# Editing an antibody Fv against the Rho RNA-binding domain

The target was the RNA-binding domain of transcription termination factor Rho 1 from Ehrlichia chaffeensis.

Target: AAIGGGVVEILSDGFGFLRSPEANYAASGDDVYISAGQIKKFNLRTGDIVSGEIRAPSEKERYFTLVKAHSINFTD

Starting VH and VL, each numbered sequentially: VH: QVQLVQSGAEVKKPGSSVKVSCKASGGTFSDVNIHWVRQAPGQGLEWIGRIIPEDGTINYNQKFKGRATITADKSTSTAYMELSSLRSEDTAVYYCARSTEERGGVYDYWGQGTLVTVSS VL: QIQLTQSPSSLSASVGDRVTITCSASSSVRAAYWYQQKPGKAPKAWIYYTDHLLSGVPSRFSGSGSGTDYTLTISSLQPEDFATYYCQQAYKVPETFGGGTKVEIK

None of these binders was made or tested, so all structures and binding outcomes are predictions.

## VH G104L and VL Y91L

We began with G to L at VH position 104 and Y to L at VL position 91. The glycine had only grazed the target's F15. The tyrosine had hydrogen-bonded to the target's E9 and R19 and rested against E9 and L11.

With these edits, the complex seemed far more tightly bound in the prediction, and this mutant became the parent, our best design so far. VH L104 lay against F15, F17 and Y33 (residues without a chain label are the target's), while VL L91 gave up the tyrosine's side-chain hydrogen bonds. Covering that aromatic patch plausibly helped, though the edits came together.

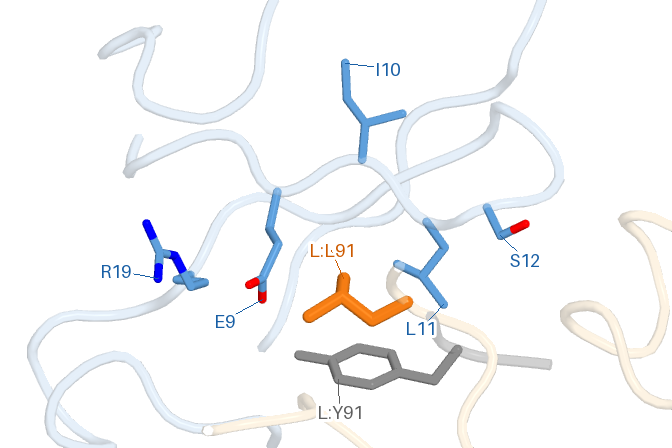
Y to L at VL position 91 near E9, L11 and R19, with the old side chain gray, the new one orange and the target blue. Here and below, any dashes link polar atoms that lie close in one sampled model; some don't hold up in repeat predictions, and the text doesn't count them.

## VL H52N and VL V93L

Next came H to N at VL position 52 and V to L at VL position 93. The histidine had hydrogen-bonded to R62 and Y63; the valine had hardly reached S12.

Predicted binding dropped, so we kept the parent. VL L93 now met S12, but VL N52 held only R62. Losing the bond to Y63 may have contributed.

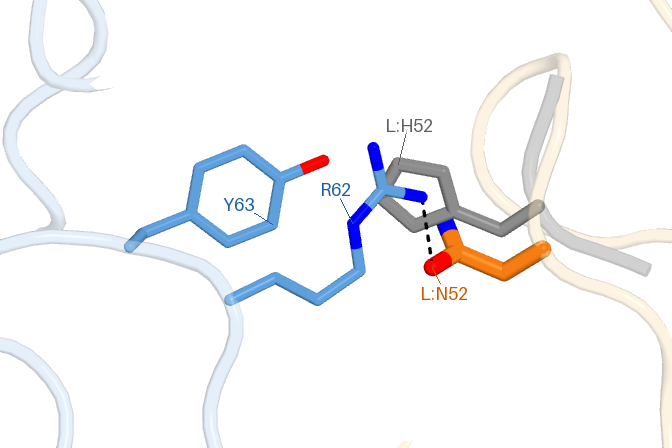
H to N at VL position 52, beside R62 and Y63.

## VL A90I and VL E95R

Here we had A to I at VL position 90 and E to R at VL position 95. The alanine had bonded to S12 through its backbone. The glutamate had also hydrogen-bonded to S12, close to the like-charged D13.

The modelled interaction lost strength against the parent. VL I90 reached L11 and VL R95 paired with D13, but VH N33 lost its hydrogen bond to D13 and VH R50 its salt bridge. Perhaps the arginine unsettled these existing partners.

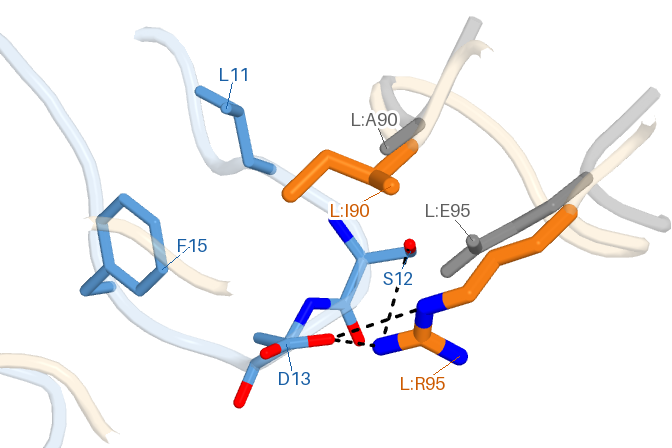
VL E to R at position 95 and A to I at position 90, near L11, S12 and D13.

## VH D55W and VL Y33L

This mutant combined D to W at VH position 55 with Y to L at VL position 33. The aspartate had formed a salt bridge with K40, and the tyrosine had brushed L11.

Relative to the parent, the pair was predicted to strongly disfavor complex formation. VH W55 leaned on K40 without balancing its charge, VL L33 had no lasting contact, and VH L104 slipped off the target's Y33. Any of these could have been costly.

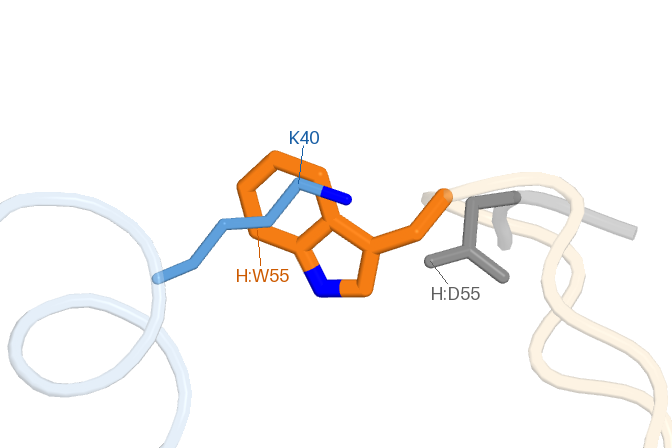
D to W at VH position 55, beside K40.

## VL A90T and VL E95H

We returned to two hydrogen-bond partners of S12, with A to T at VL position 90 and E to H at VL position 95.

This mutant was predicted to bind worse. Both new residues still bonded to S12, but VH N33, VH R50 and VH D55 lost links to D13, S12 and K40, respectively. The cost may therefore have fallen on the neighboring chain.

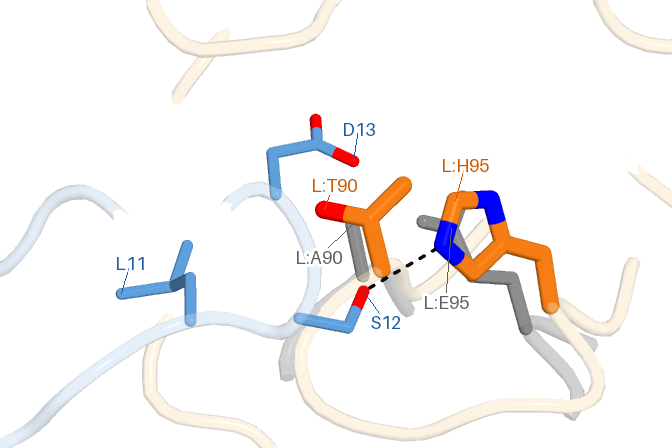
VL E to H at position 95 and A to T at position 90, near S12 and D13.

## VH N33R and VH L104I

Then came N to R at VH position 33 and L to I at VH position 104. The asparagine had hydrogen-bonded to D13, and the leucine had covered the aromatic patch.

With these edits, the modelled complex seemed far more loosely bound. VH R33 bonded to the backbone of D13 without forming a salt bridge, and VH I104 missed the target's Y33. Isoleucine branches nearer the backbone, which may have fitted the patch less well.

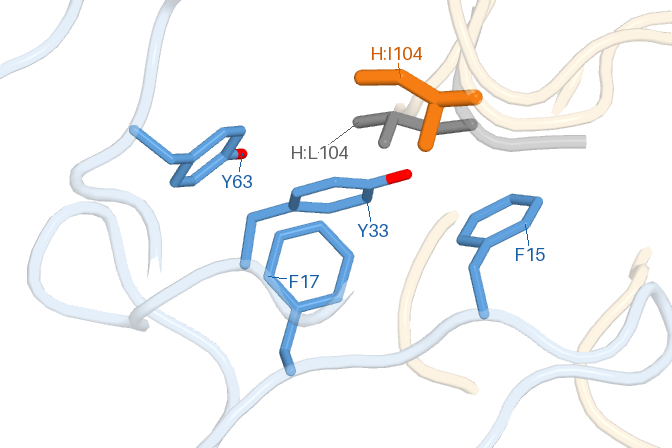
L to I at VH position 104, with the target's F15, F17 and Y33.

## VL H52N and VL E95Y

We tried H to N at VL position 52 with E to Y at VL position 95. The histidine had held R62 and Y63, and the glutamate S12.

Predicted binding fell sharply. The binder could not be placed reliably on the target, so no contacts explained the fall.

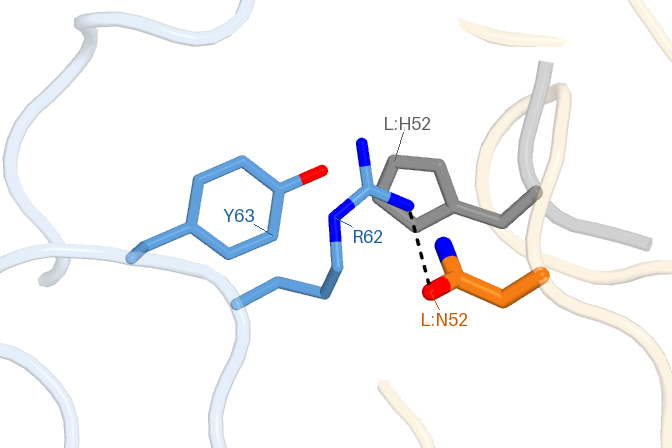
H to N at VL position 52, with R62 and Y63.

## VL L91K and VL E95L

Here the edits were L to K at VL position 91 and E to L at VL position 95. The old leucine had touched E9 and L11, and the glutamate had bonded to S12.

The computed interaction lost a great deal of strength against the parent. The arrangement of the complex was again uncertain, leaving the cause open.

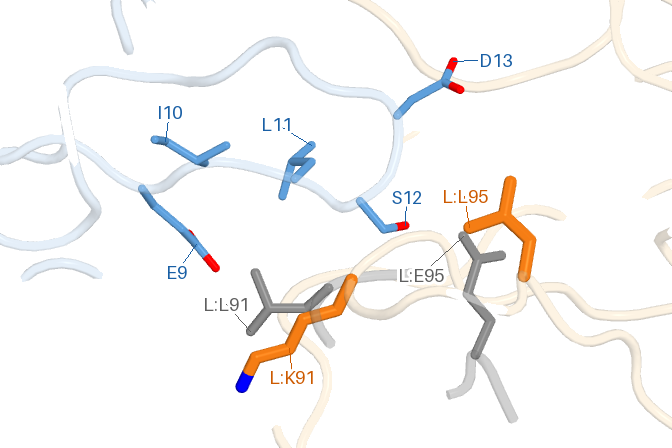
VL L to K at position 91 and E to L at position 95, near E9, L11 and S12.

## VH E101T and VH L104I

This mutant carried E to T at VH position 101 and L to I at VH position 104. Both old residues had touched F15, and the glutamate had hydrogen-bonded to the target's Y33 and the backbone of A36.

Relative to the parent, the edits seemed to heavily disfavor complex formation in the model. No dependable structure emerged, though threonine may have been too short to replace those bonds.

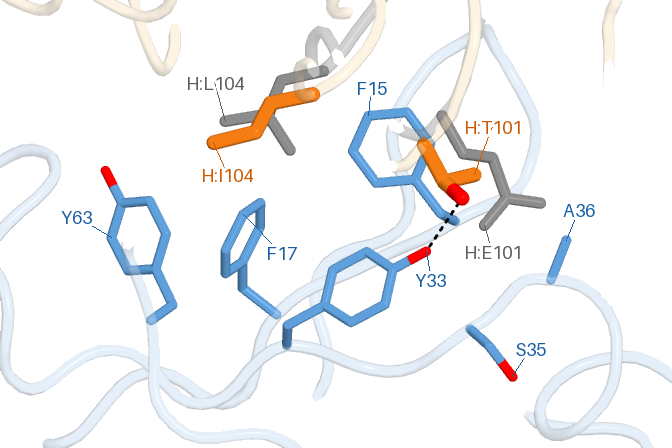
VH E to T at position 101 and L to I at position 104, near the target's F15, Y33 and A36.

## VL H52N and VL L91Y

Next we paired H to N at VL position 52 with L to Y at VL position 91. The histidine had engaged R62 and Y63, the leucine E9 and L11.

The mutant was predicted to bind about as well, and the parent stayed. VL N52 bonded only to R62, while VL Y91 traded contact with L11 for a hydrogen bond to E9. Since the starting tyrosine was tolerated, VH L104 probably explained much of the first gain.

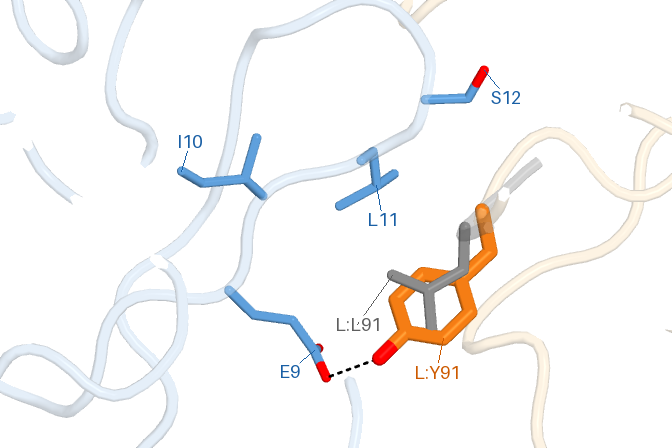
L to Y at VL position 91, near E9 and L11.

## VL V93L and VL E95R

Then came V to L at VL position 93 and E to R at VL position 95. The valine had skimmed S12, and the glutamate had bonded to it beside D13.

With these edits, the predicted complex seemed slightly more tightly bound, and this became the parent. VL L93 rested on S12, and VL R95 formed a salt bridge with D13. Replacing repulsion with attraction may have helped, but each edit had earlier appeared in a losing pair, so context seemed to matter.

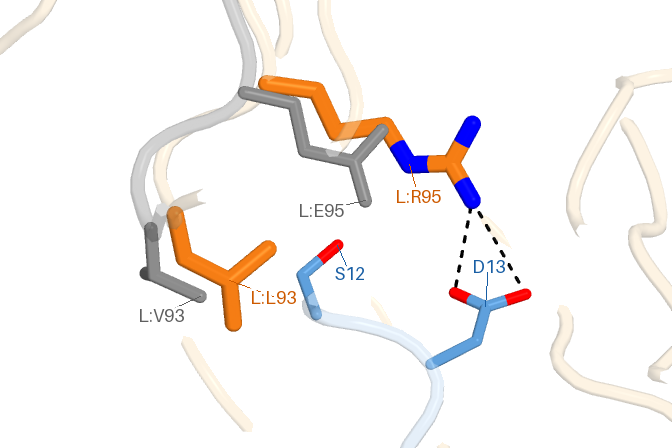
VL E to R at position 95 and V to L at position 93, beside S12 and D13.

## VH N33I and VL A90I

We tried N to I at VH position 33 and A to I at VL position 90. The asparagine had hydrogen-bonded to D13, and the alanine's backbone to S12.

Binding rose, according to the model, and both edits were carried forward. VH I33 lay against D13, while VL I90 kept the backbone bonds and added contact with L11. With VL R95 pairing with D13, nonpolar packing nearby may have been worth more than the asparagine's bond.

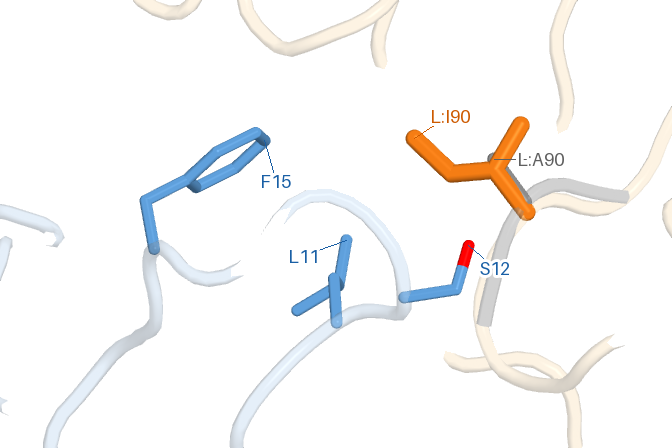
A to I at VL position 90, near L11, S12 and F15.

## VH R50N and VL I90T

Here we had R to N at VH position 50 and I to T at VL position 90. The arginine had bonded to the backbone of S12, and the isoleucine had touched L11.

The predicted interaction lost strength against the parent. Both contacts disappeared, although VL T90 kept its backbone bonds to S12. The shorter side chains probably lacked the reach.

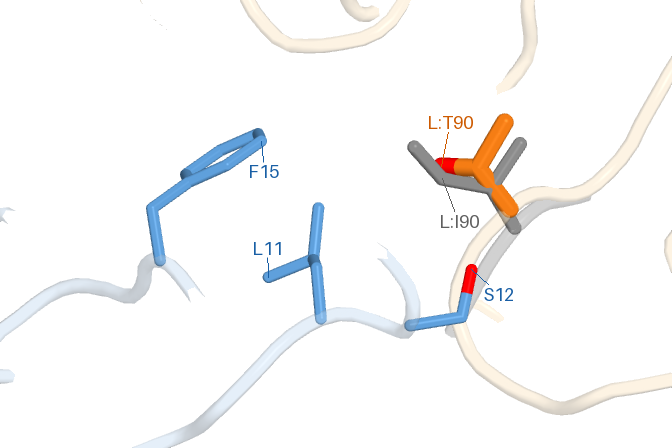
I to T at VL position 90, near L11 and S12.

## VL R30W and VL H52Y

This mutant combined R to W at VL position 30 with H to Y at VL position 52. The arginine had paired with E9 near the like-charged R19; the histidine had held R62 and Y63.

The edits seemed to leave predicted complex formation about unchanged, so the parent stayed. VL W30 spread across E9, L11, F17, R19 and D31, while VL Y52 engaged only R62. Broader packing may have offset the lost polar bonds.

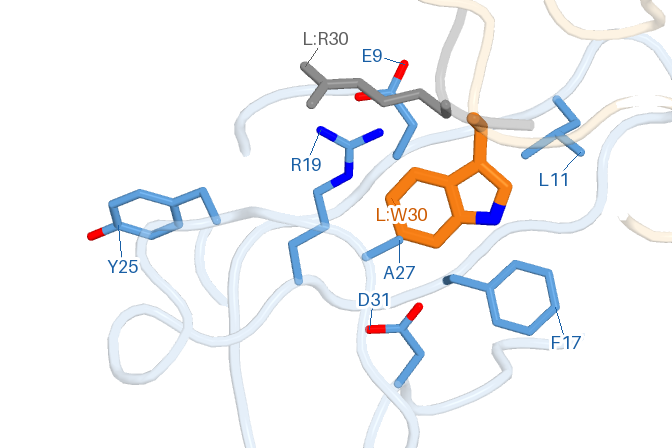
R to W at VL position 30, near E9, F17 and R19.

## VL H52N and VL L91Y, revisited

On this newer parent we repeated H to N at VL position 52 and L to Y at VL position 91. As before, the histidine had contacted R62 and Y63, the leucine E9 and L11.

The mutant was again predicted to bind about as well and was set aside. VL N52 scarcely reached R62, and VL Y91 bonded to E9 but left L11, possibly an even exchange overall.

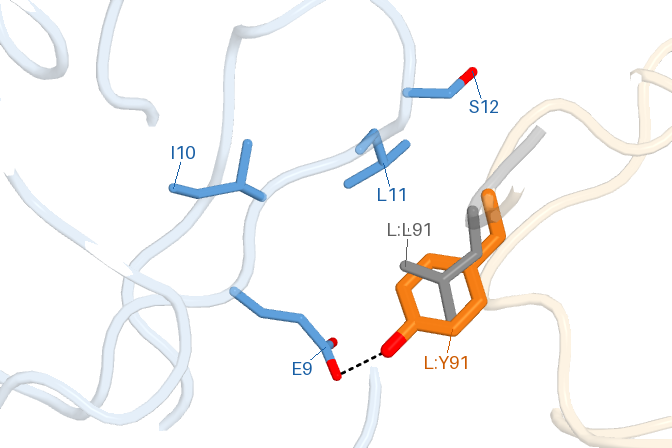
L to Y at VL position 91, with E9, L11 and S12.

## VH R103P and VL H52N

Next came R to P at VH position 103 and H to N at VL position 52. The arginine had made no consistent target contact, while the histidine had bonded to R62 and Y63.

With these edits, the modelled complex seemed more loosely bound. VL N52 lost Y63, and VH D55 lost K40. VH P103 made no lasting contact either, but proline may have strained the loop carrying VH E101 and VH L104.

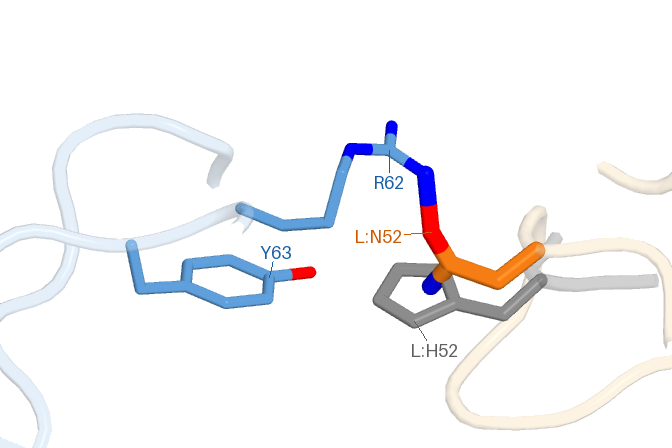
H to N at VL position 52, near R62 and Y63.

## VL H52N and VL L91K

We tried H to N at VL position 52 with L to K at VL position 91, replacing a partner of R62 and Y63 and a partner of E9 and L11, respectively.

Predicted binding held about steady, and the parent remained. VL N52 bonded to both R62 and Y63. VL K91 formed a salt bridge with E9, perhaps compensating for its lost contacts with L11 and S12.

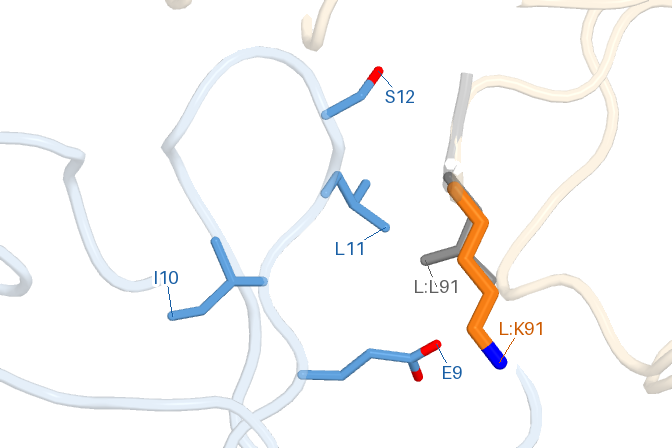
L to K at VL position 91, near E9, L11 and S12.

## VL R30K and VL D51N

Here the edits were R to K at VL position 30 and D to N at VL position 51. The arginine had paired with E9 while pressing against R19, and the aspartate had formed a salt bridge with R62.

The predicted interaction gained strength over the parent, and both edits were kept. VL K30 retained the bridge to E9 and bonded to the backbone of Y25, staying near R19 without pressing on it. VL N51 let go of R62. Lysine may have fitted this site better, but neither edit was tried alone.

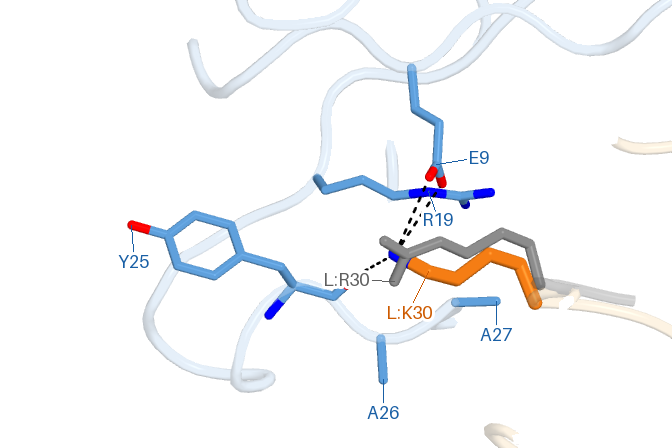
R to K at VL position 30, near E9, R19 and Y25.

## What this target wanted from a binder

That mutant was the best overall, predicted to bind far better than the start.

Its sequence: VH: QVQLVQSGAEVKKPGSSVKVSCKASGGTFSDVIIHWVRQAPGQGLEWIGRIIPEDGTINYNQKFKGRATITADKSTSTAYMELSSLRSEDTAVYYCARSTEERLGVYDYWGQGTLVTVSS VL: QIQLTQSPSSLSASVGDRVTITCSASSSVKAAYWYQQKPGKAPKAWIYYTNHLLSGVPSRFSGSGSGTDYTLTISSLQPEDFATYYCQQILKLPRTFGGGTKVEIK

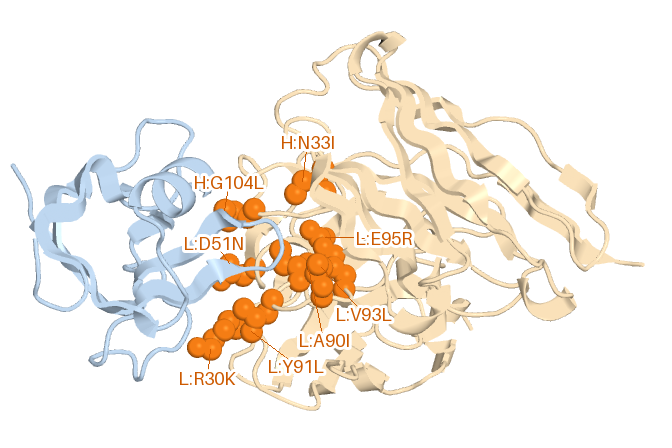
The final complex, with the target pale blue, the binder pale orange and side chains that differ from the start as orange spheres.

The predictions favored leucine at VH position 104 on the aromatic patch, alongside VH E101 bonding to the target's Y33 and A36. Along L11, S12 and D13, they favored packing from VL I90, VL L93 and VH I33, hydrogen bonds from VH R50 and VH S99, and a positive VL R95, though the edits here succeeded only in certain combinations. Opposite charges met at VL K30 with E9 and at VH D55 with K40.

VL positions 52 and 91 tolerated several side chains, and the salt bridge to R62 appeared dispensable. The predictions argued against mutants with isoleucine at VH position 104, proline just before it, or histidine, tyrosine or leucine at VL position 95, and against those replacing VH R50, VH D55 or VH E101. Because every edit came with a partner, these cautions applied most firmly to the pairs tried.